# Antibody Fv variants against a mycobacterial carrier domain-containing protein

The target is a carrier domain-containing protein from Mycobacteriaceae.

Target sequence: MAAIEERMNAIMLTIIRKRTPTADVGDFDKPIYDLDMDSLDVVDLSQALEKEFGVEADLDRVADCDTPSDIGSYFRKLIGSL

Starting Fv, numbered sequentially along each chain: VH: QVQLQESGPGLVKPSETLSLTCTVSGFDISKAALHWVRQAPGKGLEWLGVIILRGNTEYNTPFTSRLTISVDTSKNQFSLKLSSVTAADTAVYYCARTDDHGLAHWGQGTLVTVSS VL: EIVLTQSPDFQSVTPKEKVTITCRASQSVDDDLHWYQQKPDQSPKLLIKHASTLQSGIPSRFSGSGSGTDFTLTINSLEAEDAATYYCQQSDSFILTFGQGTKLEIK

Predicted complex (target, then binder):
């Protein structure tokens, strides 16, 4: 796994584990709301990733993501857009 | 206008560390993905790695033990250090910046020769 | 690692003819495939981004197509100044890779 992807996953896990302490990367294909996350948690997740990687996310696009894996894919595209 | 310029010694002795600096202008270095690419004489392009701010780096697999890329935002510079060099590391070294995934901006390249 | 295999490695072509160069990826890279031209003693120049988007200042005789694993760079009506080496490169992974290159010469 690429080092930047591992860092992305670690950041996402930190936020997700506030709601689902047992979560791991294997849960990233589950719907976000199945991980006890709400829309404010998704904003926090987006903001944490934006701050770490110096990118600016569109919250409407982030809101359209169904799973943590979808959010990861969107940010991979954003980081490549730099 | 985006500009990148490589600088550093053109000759490095085997077993020593190759050290290069890329000086950039025309963009916010903290918002960019900054790459090193090299090309051995008569050979193809070889991607070495990338740095994004806060020390987030990715290195091509053969280089993970020898390569360090770092950035100094106050100087608008990013750097490459490649340790334990051999003749196989003789190449033209380019710094480059992406524009929406494509490597749209390249430095002129600097030849580094590894020789006794 | 995503391996990009170009074909052919080398081609000698007559001016005004159509040239096609292919790039095949070892796994899907969606449309994150880019094409570069490199002339002797020069830095690479980005020609096409995202498989088919022609870059500003690049002649319209250059075009790109494909998605997933199979990509093509086309030069319609080759000009003498198009003698160069051409590379594909993928950015679907954070670990970027280039194809091995295709050298075009003018007959």
């Amino acid at each position: 796994m690429a080092a930047i992807e591992e860092r992305m996953n670690a950041i996402m896990l930190t936020i997700i584990r506030k709601r689902t302490p047992t979560a791991d990367v294997g849960d990233f294909d589950k719907p976000i709301y199945d991980l006890d996350m709400d829309s404010l948690d998704v904003v926090d997740l987006s903001q944490a990733l934006e701050k770490e990687f110096g990118v600016e996310a569109d919250l409407d696009r982030v809101a359209d993501c169904d799973t943590p894996s979808d959010i990861g894919s969107y940010f991979r595209k954003l980081i490549g857009s730099l | 206008q985006v500009q990148l310029q490589e600088s550093g010694p053109g000759l490095v002795k085997p077993s020593e560390t190759l050290s290069l600096t890329c000086t950039v202008s025309g963009f916010d270095i903290s918002k960019a993905a900054l790459h090193w690419v090299r090309q051995a004489p008569g050979k193809g392009l070889e991607w070495l790695g990338v740095i994004i701010l806060r020390g987030n780096t990715e290195y091509n697999t053969p280089f993970t033990s020898r390569l360090t890329i770092s950035v100094d935002t106050s100087k608008n510079q990013f750097s490459l250090k490649l340790s334990s060099v051999t003749a196989a590391d003789t190449a033209v070294y380019y710094c480059a910046r992406t524009d929406d995934h494509g490597l749209a901006h390249w430095g002129q390249g600097t030849l580094v020769t590894v020789s006794s | 690692e995503i391996v990009l295999t170009q074909s052919p490695d080398f081609q000698s072509v007559t001016p005004k003819e159509k040239v096609t160069i292919t790039c095949r990826a070892s796994q899907s890279v969606d449309d994150d495939l880019h094409w570069y031209q490199q002339k002797p003693d020069q830095s690479p120049k980005l020609l096409i981004k995202h498989a088919s988007t022609l870059q500003s200042g690049i002649p319209s005789r250059f075009s790109g197509s494909g998605s997933g694993t199979d990509f093509t760079l086309t030069i319609n009506s080759l000009e003498a100044e198009d003698a160069a080496t051409y590379y594909c490169q993928q950015s679907d992974s954070f670990i970027l890779t280039f194809g091995q290159g295709t050298k075009l010469e003018i007959k």

Every structure and outcome we discuss is a computed prediction, and none is measured.

Variant 1. For VH E58M, in CDR-H2, predicted binding is lower than for the starting design, which remains the current lead. The glutamate hydrogen-bonds to the backbone of target Ala3 and Ile4. Methionine rests against target Ala2 and Ile4 but makes neither bond. Backbone NH groups at the start of a helix often need an acceptor, which probably explains the cost.

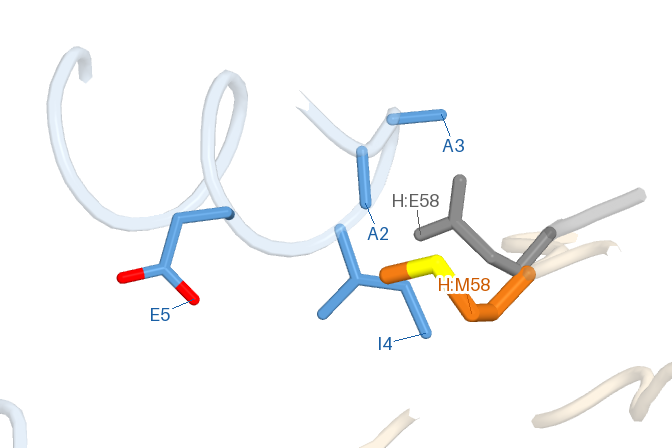
VH E58M beside target Ala2, Ala3 and Ile4, with the old side chain gray, the new one orange and target residues blue. Here and below, any dashes link polar atoms that lie close in one sampled model; only those that persist from model to model count as bonds in the text.

Variant 2. With VL F94H, in CDR-L3, the predicted interface is likely worse than the current lead's. Phenylalanine lies across target Ala2, Ile4, Glu5, Met8, Arg76 and Ile79. The histidine variant cannot be placed reliably, so we can only suspect that a polar ring suits this largely nonpolar patch poorly.

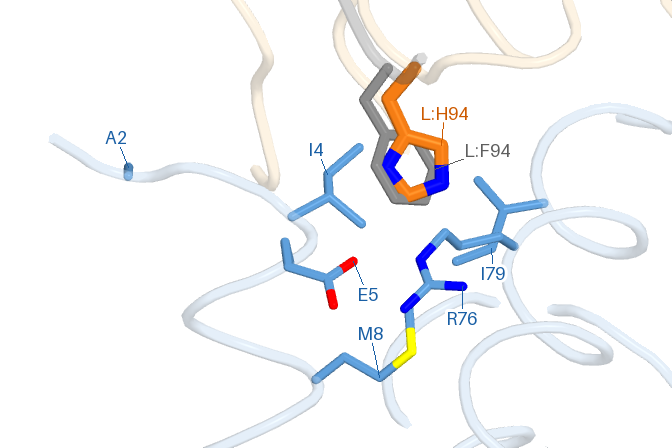
VL F94H with target Ile4, Met8, Arg76 and Ile79.

Variant 3. Next is VH D100H, in CDR-H3, and the computed verdict is a loss. The aspartate's backbone hydrogen-bonds to that of target Ser81, whereas histidine only grazes this serine. Neighboring VH His101 also stops packing against target Lys77, suggesting that the larger side chain shifts the loop.

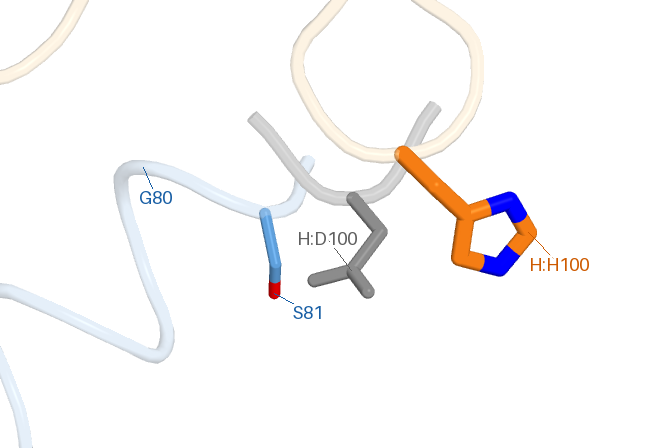
VH D100H with target Gly80 and Ser81.

Variant 4. Relative to the current lead, VH L53P in CDR-H2 makes the Fv a far better predicted binder, and we carry it forward. Leucine hardly reaches target Glu52, while proline sits against Leu82, the target's last residue. Besides adding that nonpolar contact, proline restricts the backbone and may hold the loop in a suitable shape.

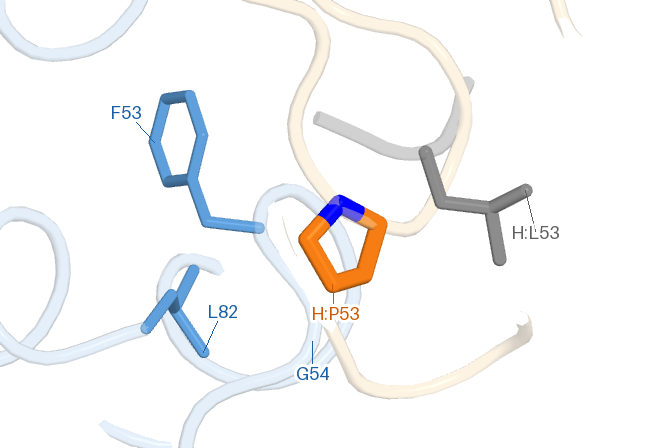
VH L53P with target Phe53, Gly54 and Leu82.

Variant 5. For the Fv carrying VH A33M, in CDR-H1, modelled association is on par with the current lead, so alanine stays. Both side chains contact target Leu82. VH Asp100 gains a backbone hydrogen bond to that leucine, but VH Thr98 loses its own bond there and VH Ile52 loses its packing. The extra bulk seems mainly to rearrange contacts.

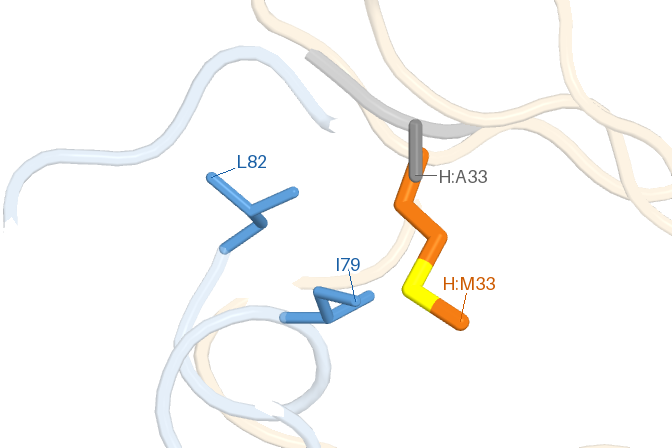
VH A33M with target Ile79 and Leu82.

Variant 6. With VH P53V, the Fv is predicted to hold the target far less firmly. Proline's contact with target Leu82 disappears, valine finds no lasting partner, and VH Arg54 no longer rests on target Glu52. Valine is also small and nonpolar, so proline's ring is probably what matters.

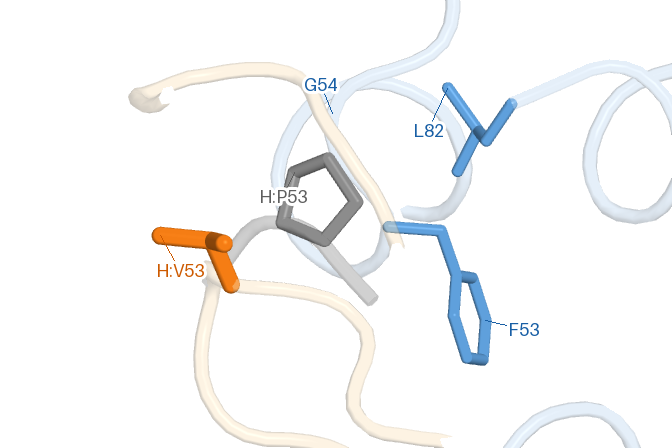
VH P53V with target Phe53, Gly54 and Leu82.

Variant 7. For VH P53D, expected binding is far lower. Aspartate meets target Phe53 and Gly54 instead of Leu82, while VH Ile52 loses its packing against target Phe53, and VH Arg54 against target Glu52. Leucine, valine and aspartate all fall well short of proline, which fits a role in shaping the loop.

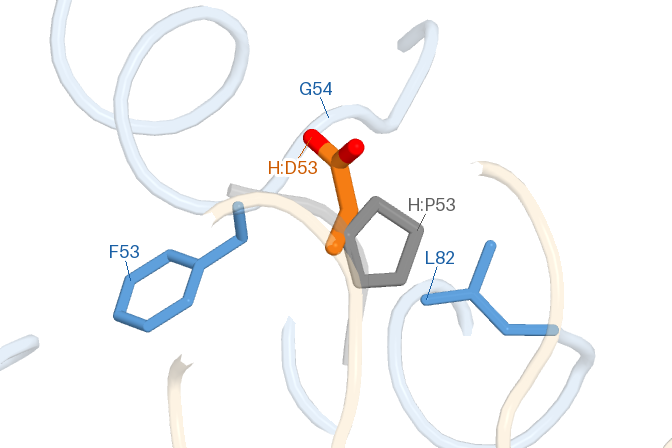
VH P53D with target Phe53, Gly54 and Leu82.

Variant 8. With VH E58N, the predicted interface is likely equal to the current lead's, and we keep glutamate. Asparagine retains the hydrogen bond to the backbone of target Ala3 and still touches Ile4, though without bonding to it. A neutral acceptor may suffice here, although new bonds elsewhere, including those between VH Asp100 and target Ser81, could be compensating.

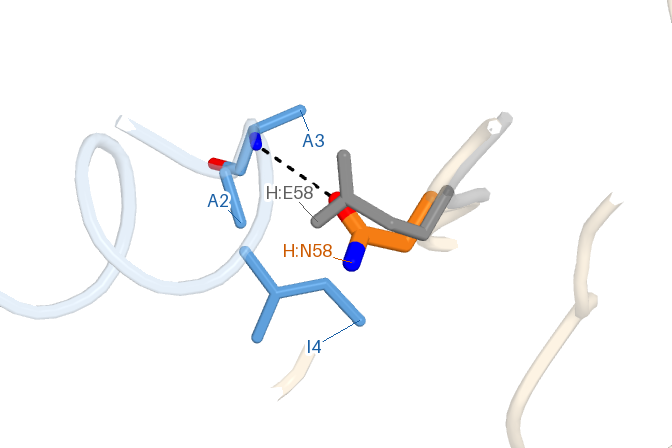
VH E58N with target Ala2, Ala3 and Ile4.

Variant 9. We turn to VH T57P, in CDR-H2, where the computed verdict is a loss. Threonine and proline both merely brush target Ala3 and Ile4. The difference appears next door, where VH Asn56 loses a hydrogen bond to target Glu52. Proline's constraint at this position may pull its neighbor out of line.

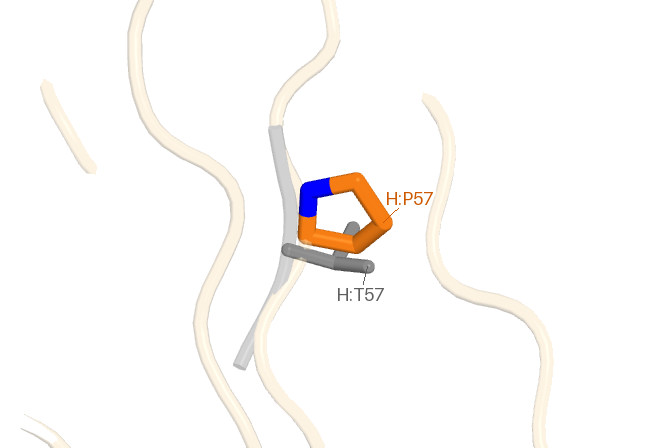
VH T57P, with no target residue near enough to draw.

Variant 10. Relative to the current lead, VH N56K in CDR-H2 makes the Fv a poorer predicted binder. Asparagine hydrogen-bonds to both the backbone and side chain of target Glu52 and leans on Phe53. Lysine forms a salt bridge with that glutamate, but both it and VH Ile52 lack the contact with target Phe53. Pairing charges apparently cannot replace the compact amide's fit.

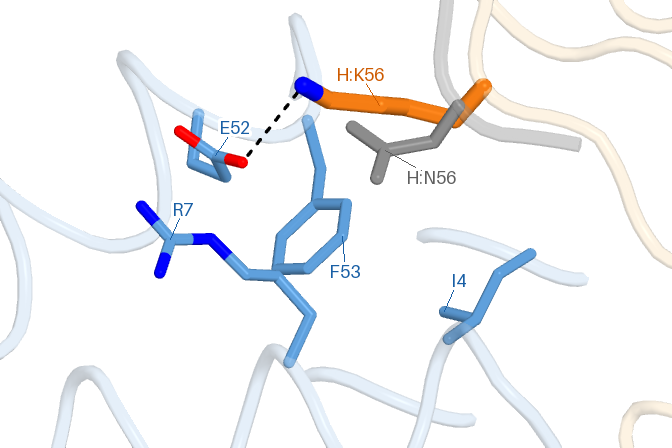
VH N56K with target Glu52 and Phe53.

Variant 11. For the Fv carrying VH E58W, modelled association is strongly disfavored relative to the current lead. No dependable bound arrangement emerges, so there are no new contacts to compare. Tryptophan is bulky and lacks glutamate's acceptor oxygens, plausibly a double handicap beside the backbone of target Ala3 and Ile4.

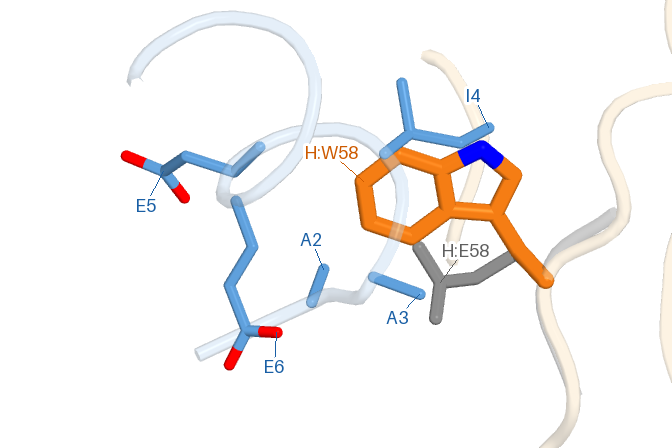
VH E58W laid onto the earlier design's pose, with target Ala2 through Glu6.

Variant 12. With VH H101L, in CDR-H3, the Fv is expected to hold the target about as firmly, and histidine stays. Leucine gives up histidine's hydrogen bonds to the backbone of target Lys77 and Ser81 but still lies against Lys77 and Gly80. That packing, with a new bond from VH Thr98 to the backbone of target Gly80, may be enough.

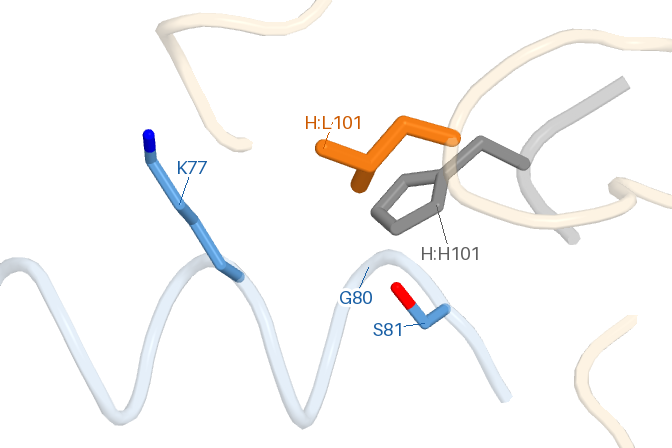
VH H101L with target Lys77, Gly80 and Ser81.

Variant 13. For VL F94V, predicted binding is higher, and this variant becomes the current lead. Of the broad patch that phenylalanine covers, valine touches only target Ile4 and Arg76. However, VL Asp92 gains a backbone hydrogen bond to target Arg76 and a salt bridge with Lys77, while VH Asp100 bonds to target Ser81. A smaller nonpolar side chain may let nearby polar groups settle closer.

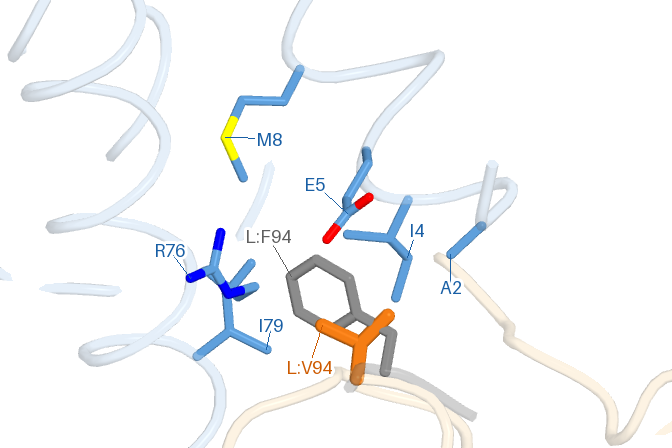
VL F94V with target Ile4, Met8, Arg76 and Ile79.

Variant 14. With VH I52T, in CDR-H2, the predicted interface is likely far worse than the current lead's. Isoleucine nestles among target Phe53, Ile79 and Leu82, whereas threonine only skims Ile4, Ile79 and Leu82. Backbone hydrogen bonds from VH His101 and VL Asp92 also disappear. The smaller, more polar replacement seems to remove a hydrophobic anchor.

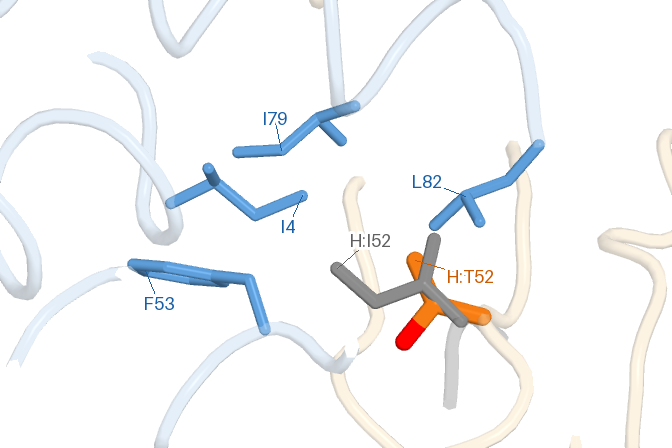
VH I52T with target Phe53, Ile79 and Leu82.

Variant 15. Next is VH R54H, in CDR-H2, and the computed verdict is a gain, which we carry forward. In the preceding lead, arginine lies against target Glu52. Histidine instead hydrogen-bonds to the backbone of target Lys51 and contacts Gly54, which VH Pro53 now reaches too. The compact ring probably fits this helix end more closely.

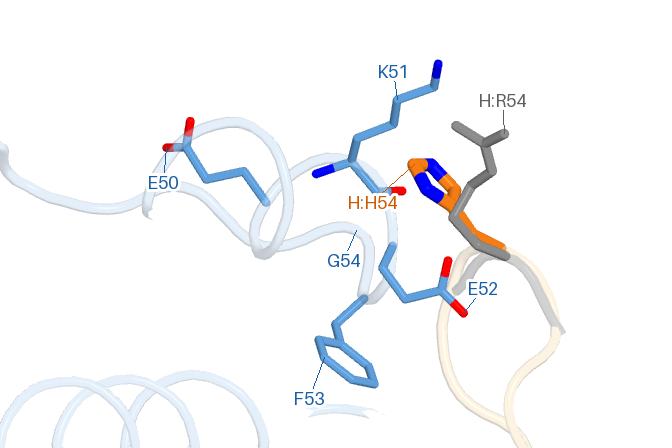
VH R54H with target Lys51, Glu52 and Gly54.

Variant 16. Relative to the current lead, VL D92Q in CDR-L3 makes the Fv a roughly equivalent predicted binder, so aspartate stays. Glutamine loses both the salt bridge with target Lys77 and the backbone hydrogen bond to Arg76, which it scarcely touches. The contacts do not explain why this costs so little.

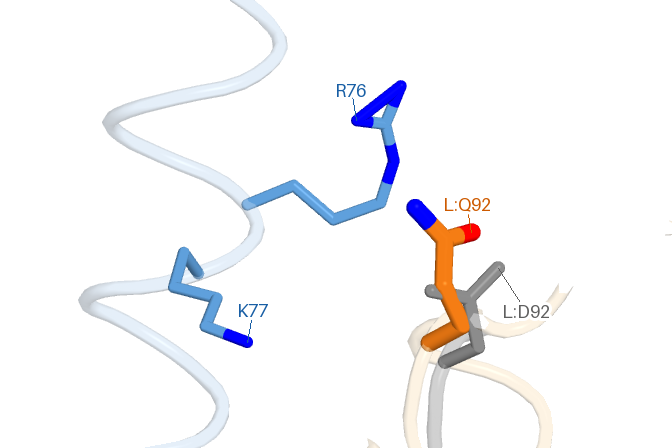
VL D92Q with target Arg76 and Lys77.

Variant 17. For the Fv carrying VH N56F, modelled association is strongly disfavored relative to the current lead. Phenylalanine contacts target Glu52 and Phe53 but cannot make asparagine's hydrogen bonds. VH Ile52 loses target Phe53, and VH Pro53 and His54 both lose target Gly54. As with lysine, a larger residue appears to unsettle the loop's fit.

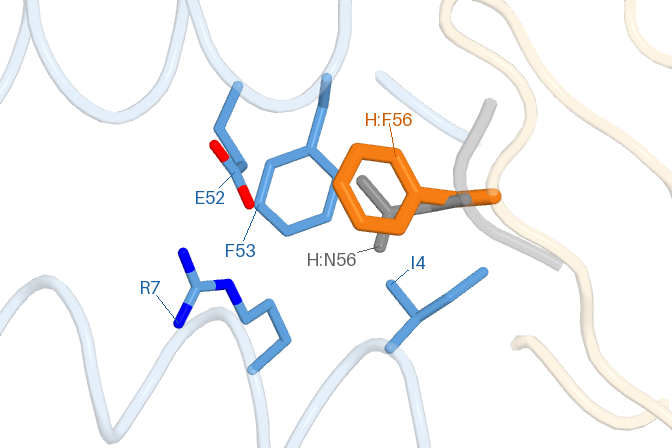
VH N56F with target Glu52 and Phe53.

The best design overall is variant 15, which combines VH L53P, VH R54H and VL F94V. It is predicted to bind far better than the starting design, and its interface is modelled with confidence.

Final sequence: VH: QVQLQESGPGLVKPSETLSLTCTVSGFDISKAALHWVRQAPGKGLEWLGVIIPHGNTEYNTPFTSRLTISVDTSKNQFSLKLSSVTAADTAVYYCARTDDHGLAHWGQGTLVTVSS VL: EIVLTQSPDFQSVTPKEKVTITCRASQSVDDDLHWYQQKPDQSPKLLIKHASTLQSGIPSRFSGSGSGTDFTLTINSLEAEDAATYYCQQSDSVILTFGQGTKLEIK

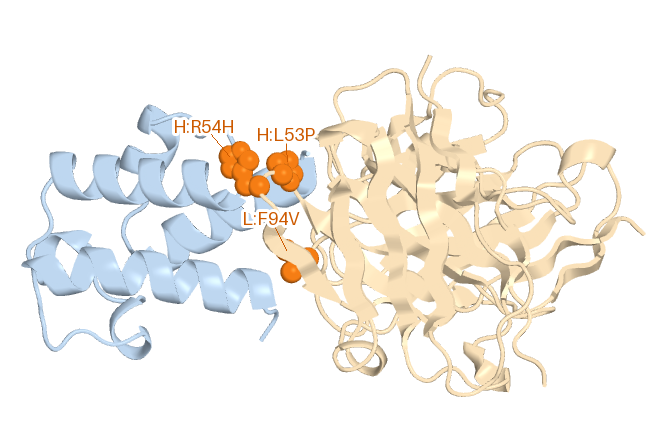
The final complex, with the target pale blue, the binder pale orange and the side chains that differ from the start as orange spheres.

So what does this target want from a binder? Above all, the predictions favor a closely fitting CDR-H2. That means hydrophobic VH Ile52 against target Phe53, Ile79 and Leu82, rigid VH Pro53 beside it, and compact VH His54 bonding to the backbone of target Lys51. They also favor a small amide at VH 56 for target Glu52, and an acceptor at VH 58, glutamate or asparagine, for the backbone around target Ala3.

Elsewhere, they favor valine over phenylalanine or histidine at VL 94, and aspartate over histidine at VH 100, where CDR-H3 bonds to the target's C-terminal backbone. VL Asp30, Asp32 and Asp92 pair with target Lys77, although VL 92 tolerates glutamine, much as VH 33 tolerates methionine and VH 101 leucine. The predictions argue against a small polar residue at VH 52, giving up proline at VH 53, introducing it at VH 57, and trading the hydrogen bonds at VH 56 or VH 58 for bulk.